# Tuning a minibinder against a DUF4258 protein from Methylomonas

An arginine at the start of a short helix stood out on the target, a DUF4258 domain-containing protein from Methylomonas. It met the starting design, an 87-residue minibinder, through both a backbone hydrogen bond and a salt bridge. All structures and binding effects described here were computed, and none was measured.

Target sequence: MTDSDALKILRECVADDGRVFFSKHAIERMIQRKITRPQVLLCLEKGKITESPCRDPKGDWRCTIEHYTAGSIVTVAVAIKHNNNGERTVIVTVF

Starting binder sequence: NKKKKKKKYENLGFNKADKLAVLILKASASSLTRIKRAFNRYFKDIDVESLDEDDLFKLLMERQSDIINKPSKYDGLEKDVSRIASQ

That arginine, target R37, lay near a hydrophobic surface formed by F21, F22, I27, M30 and I31, with D16, D17 and K24 supplying further charges. The binder covered this site with a loop carrying L12 and F14, and with its helices 1 and 3. Each round mutated the working design, meaning the best binder up to that point.

## The binder loop and the helices around the hydrophobic surface

Round 1 introduced N15Q+L60I, and predicted affinity decreased. In the binder loop, N15 had grazed target D17 and R37, whereas Q15 grazed only R37. On helix 3, L60 had rested against target F21, which the beta-branched isoleucine scarcely reached. Binder F14 and L25 gained contact with target I27, evidently without compensating. Looser packing at F21 was a plausible cause, although the two mutations were not separated.

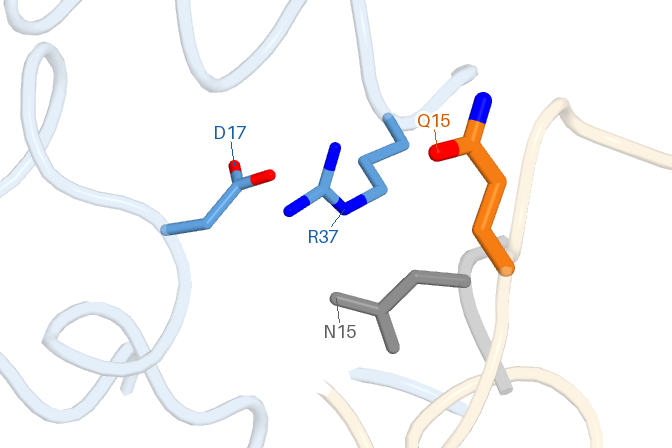
N15Q near target D17 and R37, with the old side chain in gray, the new one in orange and target residues in blue. Throughout, dashed lines are the polar contacts of just the one model drawn; the description keeps to bonds found in a majority of the models.

In round 2, F14N made a much poorer predicted binder. The loop phenylalanine had lain against target M30, a favorable pairing of an aromatic ring with a flexible, nonpolar side chain. The variant could not be placed reliably on the target, so its contacts were unknown, but a small polar amide was presumably no substitute for that ring.

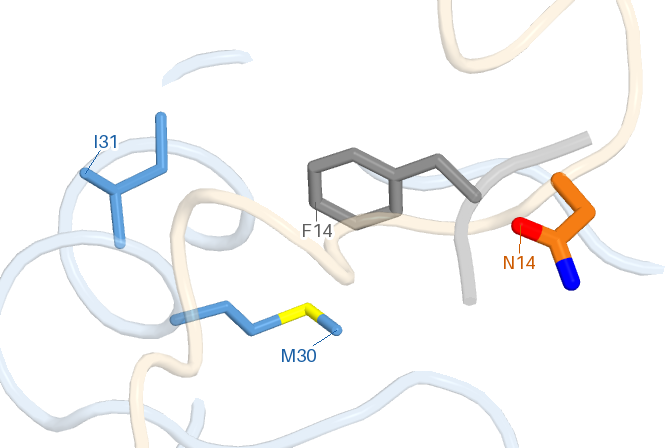
F14N, with the variant laid onto the earlier pose, beside target M30 and I31.

L12A+L25M, in round 3, was predicted to be strongly deleterious. Binder L12 had nestled among target I31, K34 and T36 while its backbone hydrogen-bonded to that of R37. On helix 1, L25 had leaned on target K24 and E28. No dependable binding arrangement emerged for the variant. Alanine probably left too little side chain to fill the leucine's space, though the methionine may have contributed too.

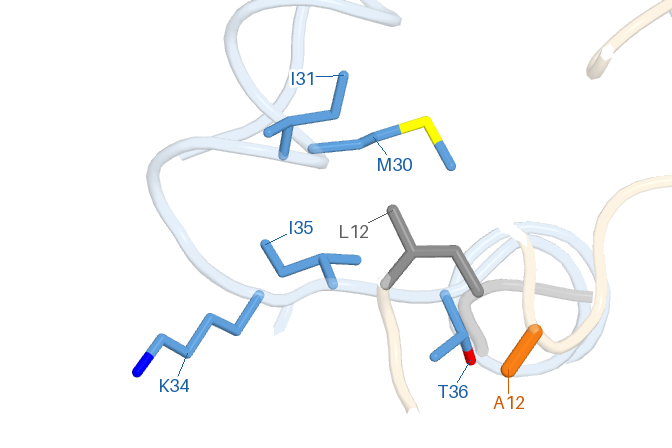
L12A beside target M30, I31, K34, I35 and T36.

Round 4 tested L12K alone, and predicted affinity decreased sharply. The binder's placement was again uncertain. Lysine replaced a branched nonpolar tip with a positive charge, at a position that had faced target I31 and lain near the positive K34 and R37. Both lost packing and repulsion could have mattered.

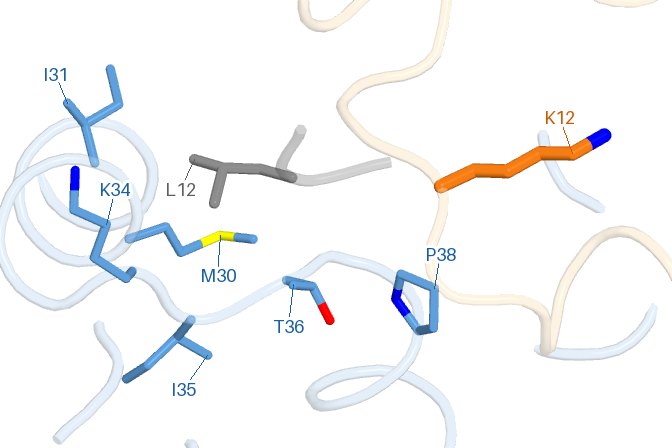
L12K, with the variant laid onto the earlier pose, among target M30, I31, K34, I35, T36 and P38.

With A21S+F57I, round 5 produced a far poorer predicted binder. A21 on helix 1 had only brushed target I27, while F57 on helix 3 had lain along target K24, whose long hydrocarbon stem can support a ring. Losing that ring was a reasonable explanation, but without a trustworthy model of the complex, or either mutation alone, it remained a guess.

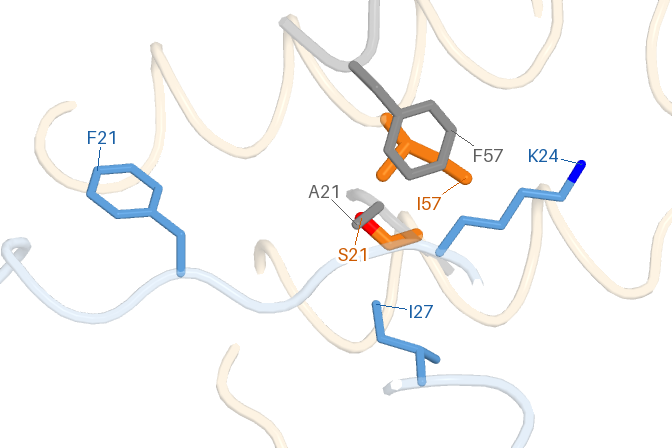
A21S+F57I near target F21, K24 and I27.

Round 6 combined L12F+Q64S and was predicted to be neutral. Binder F12 kept the backbone bond to target R37 and the contacts with I31 and K34, exchanging T36 for M30 and I35. On helix 3, Q64 had hydrogen-bonded to the backbone of target G18 and V20 and pressed against G18 and F21. Serine retained only the G18 bond and added one to target R88. Position 12 thus seemed to accept another large hydrophobic residue, although opposing effects might have cancelled. The starting sequence remained the working design.

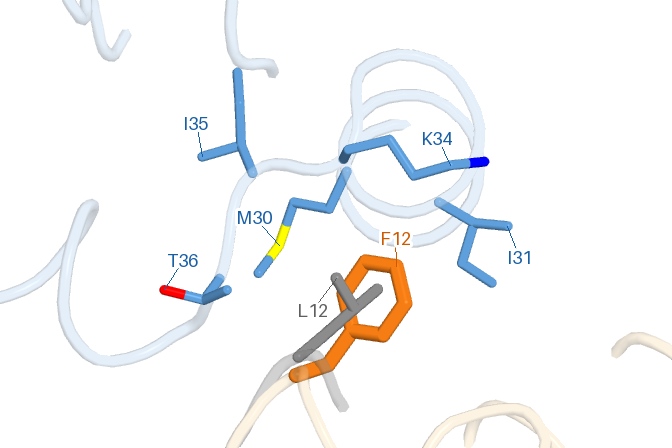
L12F among target M30, I31, K34, I35 and T36.

## Charges around target R37, D17 and D16

Predicted affinity decreased with N15R in round 7. Where the loop asparagine had made only glancing contacts, arginine formed a salt bridge with target D17, and binder F14 gained packing against target F22 and I27. However, the new positive charge also sat close to target R37. That repulsion may have outweighed the gains, a reminder to inspect all the neighbors of a new charge.

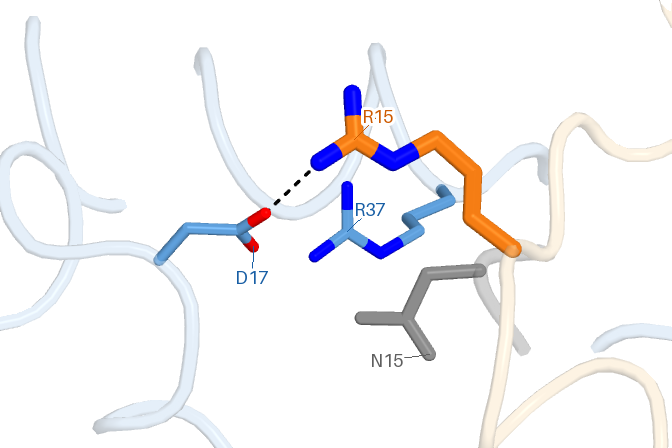
N15R beside target D17 and R37.

Round 8 made the conservative mutation D18E, and predicted affinity increased. On helix 1, D18 had already contacted target F22 and formed a salt bridge with R37. Glutamate preserved both and also packed against R37, while binder F14 and L25 picked up target I27. The extra methylene probably let the same charge meet the arginine with a closer overall fit. D18E entered the working design.

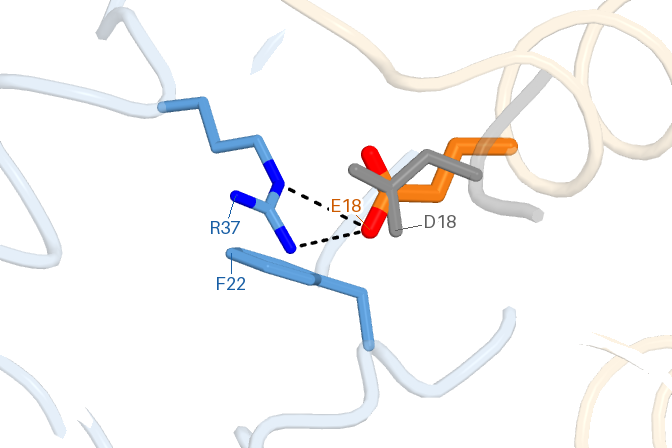
D18E beside target F22 and R37.

S65R followed in round 9 and gave a better predicted binder. The helix 3 serine had hardly reached target G18, whereas arginine extended to a salt bridge with target D16. Binder F57 also spread onto target F22, S23 and I27, although binder L25 lost target E28 and binder Q64 lost target F21. Unlike R15, this arginine found an acidic partner with no evident like charge nearby, which may explain the difference. S65R was carried forward with D18E.

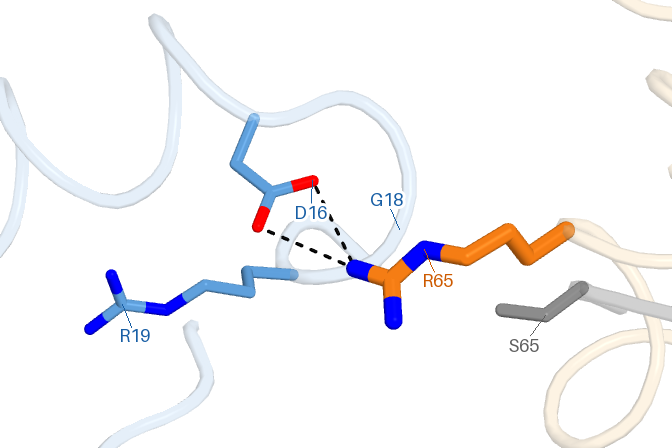
S65R near target D16, G18 and R19.

In round 10, D66E left predicted affinity essentially unchanged. Neither acid made a lasting contact with the target from this helix 3 position, so the added length apparently had nothing to act on. The mutation was not kept.

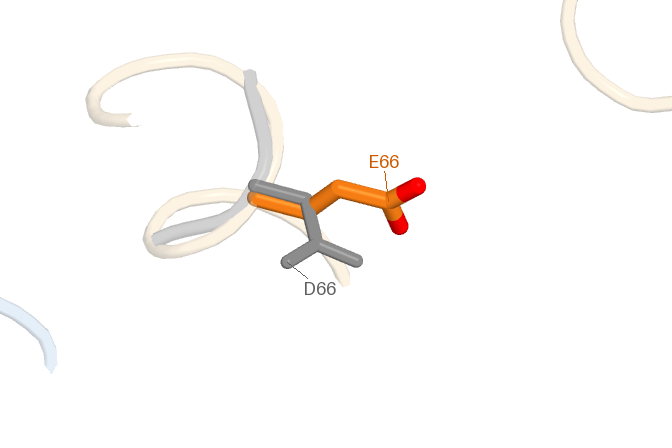
D66E, with no target residue close enough to be drawn.

## The target surface from F22 to T36

A21R+K58E, tried in round 11, was predicted to be deleterious. On helix 1, R21 merely skimmed target F22 and I27, much as alanine had skimmed I27. Position 58 on helix 3 had no stable target partner before or after. Binder Q64 gained a bond to the target D17 backbone and regained F21, but binder F14 and V22 lost target I31, and binder F57 lost target F22. The lost hydrophobic packing might explain the decline, which could not be assigned to either mutation.

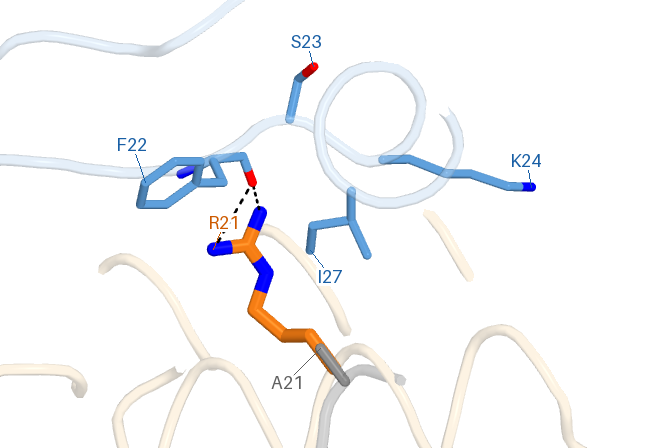
A21R near target F22, S23, K24 and I27.

Round 12 brought L12V+E53P and a large decrease in predicted affinity. Binder V12 kept the backbone bond to target R37 and the contact with T36, and it touched M30, but it no longer reached I31 or K34. On helix 3, proline removed the salt bridge from E53 to target K24 and may also have altered the backbone. Too short a side chain at position 12 would fit the earlier rounds, though either mutation could have been costly.

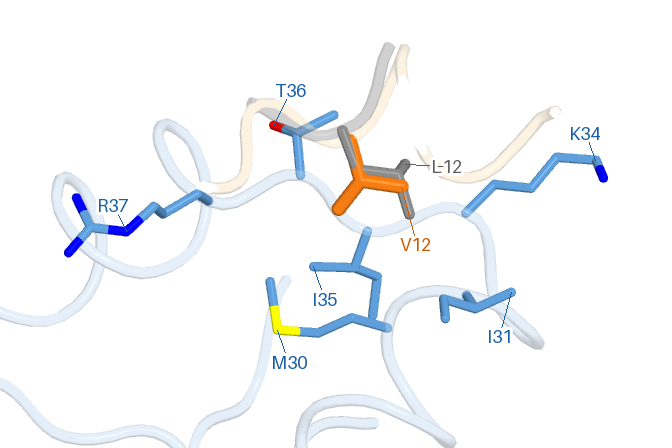
L12V among target M30, I31, K34, I35, T36 and R37.

F57A alone made a poorer predicted binder in round 13. In the working design, the helix 3 ring had covered target F22, S23, K24 and I27. Alanine held none of these steadily, and binder F14 also slipped off target I31. As a single mutation, this was the clearest evidence that the ring contributed to predicted binding.

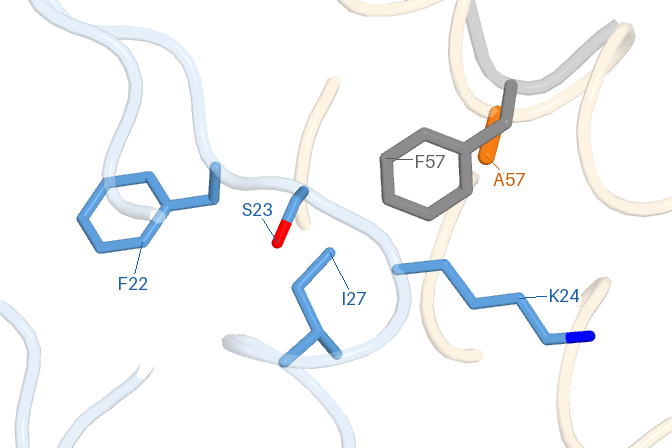
F57A beside target F22, S23, K24 and I27.

Round 14 introduced F14R, which was predicted to be severely deleterious. Binder F14 had been seated against target I27, M30 and I31, but arginine made only slight contact with target R37. The binder shifted, and its L12 lost target I31, K34 and T36, while its M61 met target K81 and formed a backbone hydrogen bond with R88. Together with F14N, this suggested that a hydrophobic residue at position 14 helped seat the whole loop.

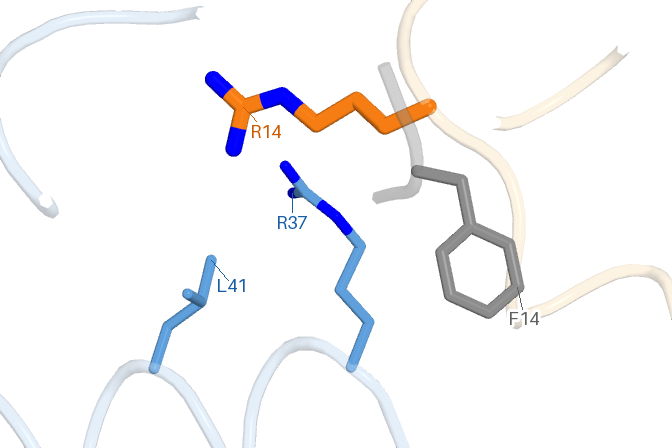
F14R, with the old binder laid onto the new pose, near target R37 and L41.

In round 15, D54S+F57Y decreased predicted affinity. Tyrosine preserved the ring's packing and added hydrogen bonds to the backbone of target F22, S23 and K24. Nearby on helix 3, serine gave up the salt bridge from D54 to target K24, and binder F14 lost target I31. The missing charge pair may have been responsible, or the new bonds may not have repaid the cost of stripping water from the hydroxyl. The working design still held only D18E+S65R.

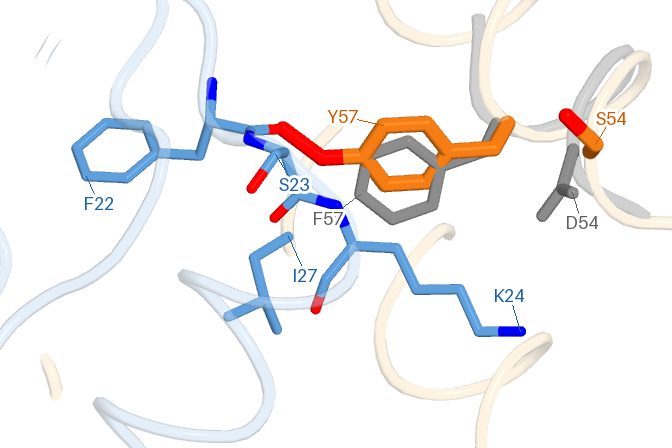
D54S+F57Y beside target F22, S23, K24 and I27.

Round 16 paired A21R+E53K, and predicted affinity increased. In place of alanine's faint contact with target I27, R21 hydrogen-bonded to the target F22 backbone. K53 abandoned the salt bridge to target K24 and found no lasting partner, although binder D54 still paired with that lysine. Binder V22 moved from target I31 to I27 and binder Q64 regained target F21, while binder F14 lost target I31 and binder F57 lost target F22.

The same packing losses had appeared in round 11, so they alone could not account for that earlier decline. The backbone bond, absent then, may have helped here, but the different partner mutations could equally have decided the outcomes. Both mutations were kept.

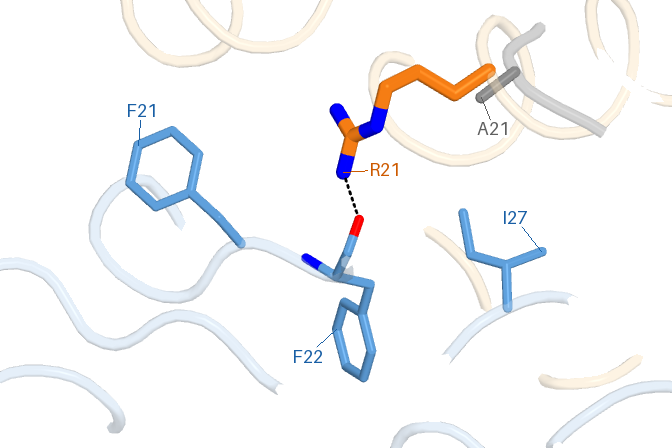
A21R near target F21, F22 and I27.

## The whole interface

The best design overall came from round 16 and carried D18E+A21R+E53K+S65R. It was a far better predicted binder than the starting design, and its interface was modelled with confidence.

Final binder sequence: NKKKKKKKYENLGFNKAEKLRVLILKASASSLTRIKRAFNRYFKDIDVESLDKDDLFKLLMERQRDIINKPSKYDGLEKDVSRIASQ

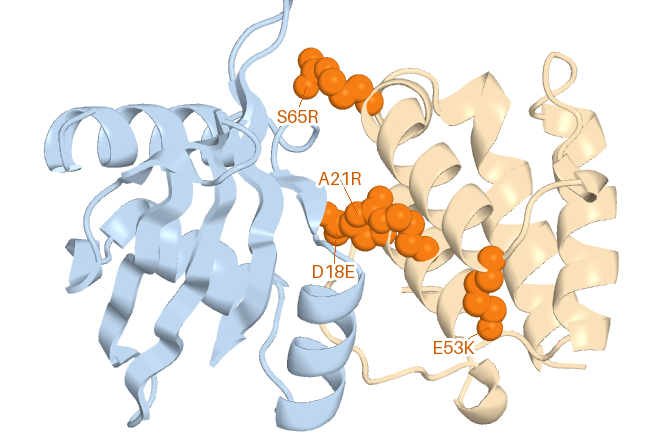
The final complex, with the target in pale blue, the binder in pale orange and side chains that differ from the start as orange spheres.

The predictions favored large hydrophobic side chains in the binder loop. L12 fitted against target I31, K34 and T36, with its backbone bonded to R37, and F14 covered target F22, I27 and M30. Phenylalanine appeared tolerable at position 12, but every variant with a small, polar or charged residue at either position lost much predicted affinity. On helix 3, phenylalanine was preferred at position 57, against target S23, K24 and I27. Binder V22, L25, M61 and Q64 completed the packing, though none was tested alone.

Around this core, the predictions favored long, complementary charges: glutamate at binder position 18 for target R37, and arginine at 65 for target D16. Binder D54 supplied the acid for target K24, and arginine at binder position 21 was favored with E53K but not with K58E. They argued against shrinking the hydrophobic anchors, placing a positive charge beside target R37, or accepting a mutation simply because it added hydrogen bonds.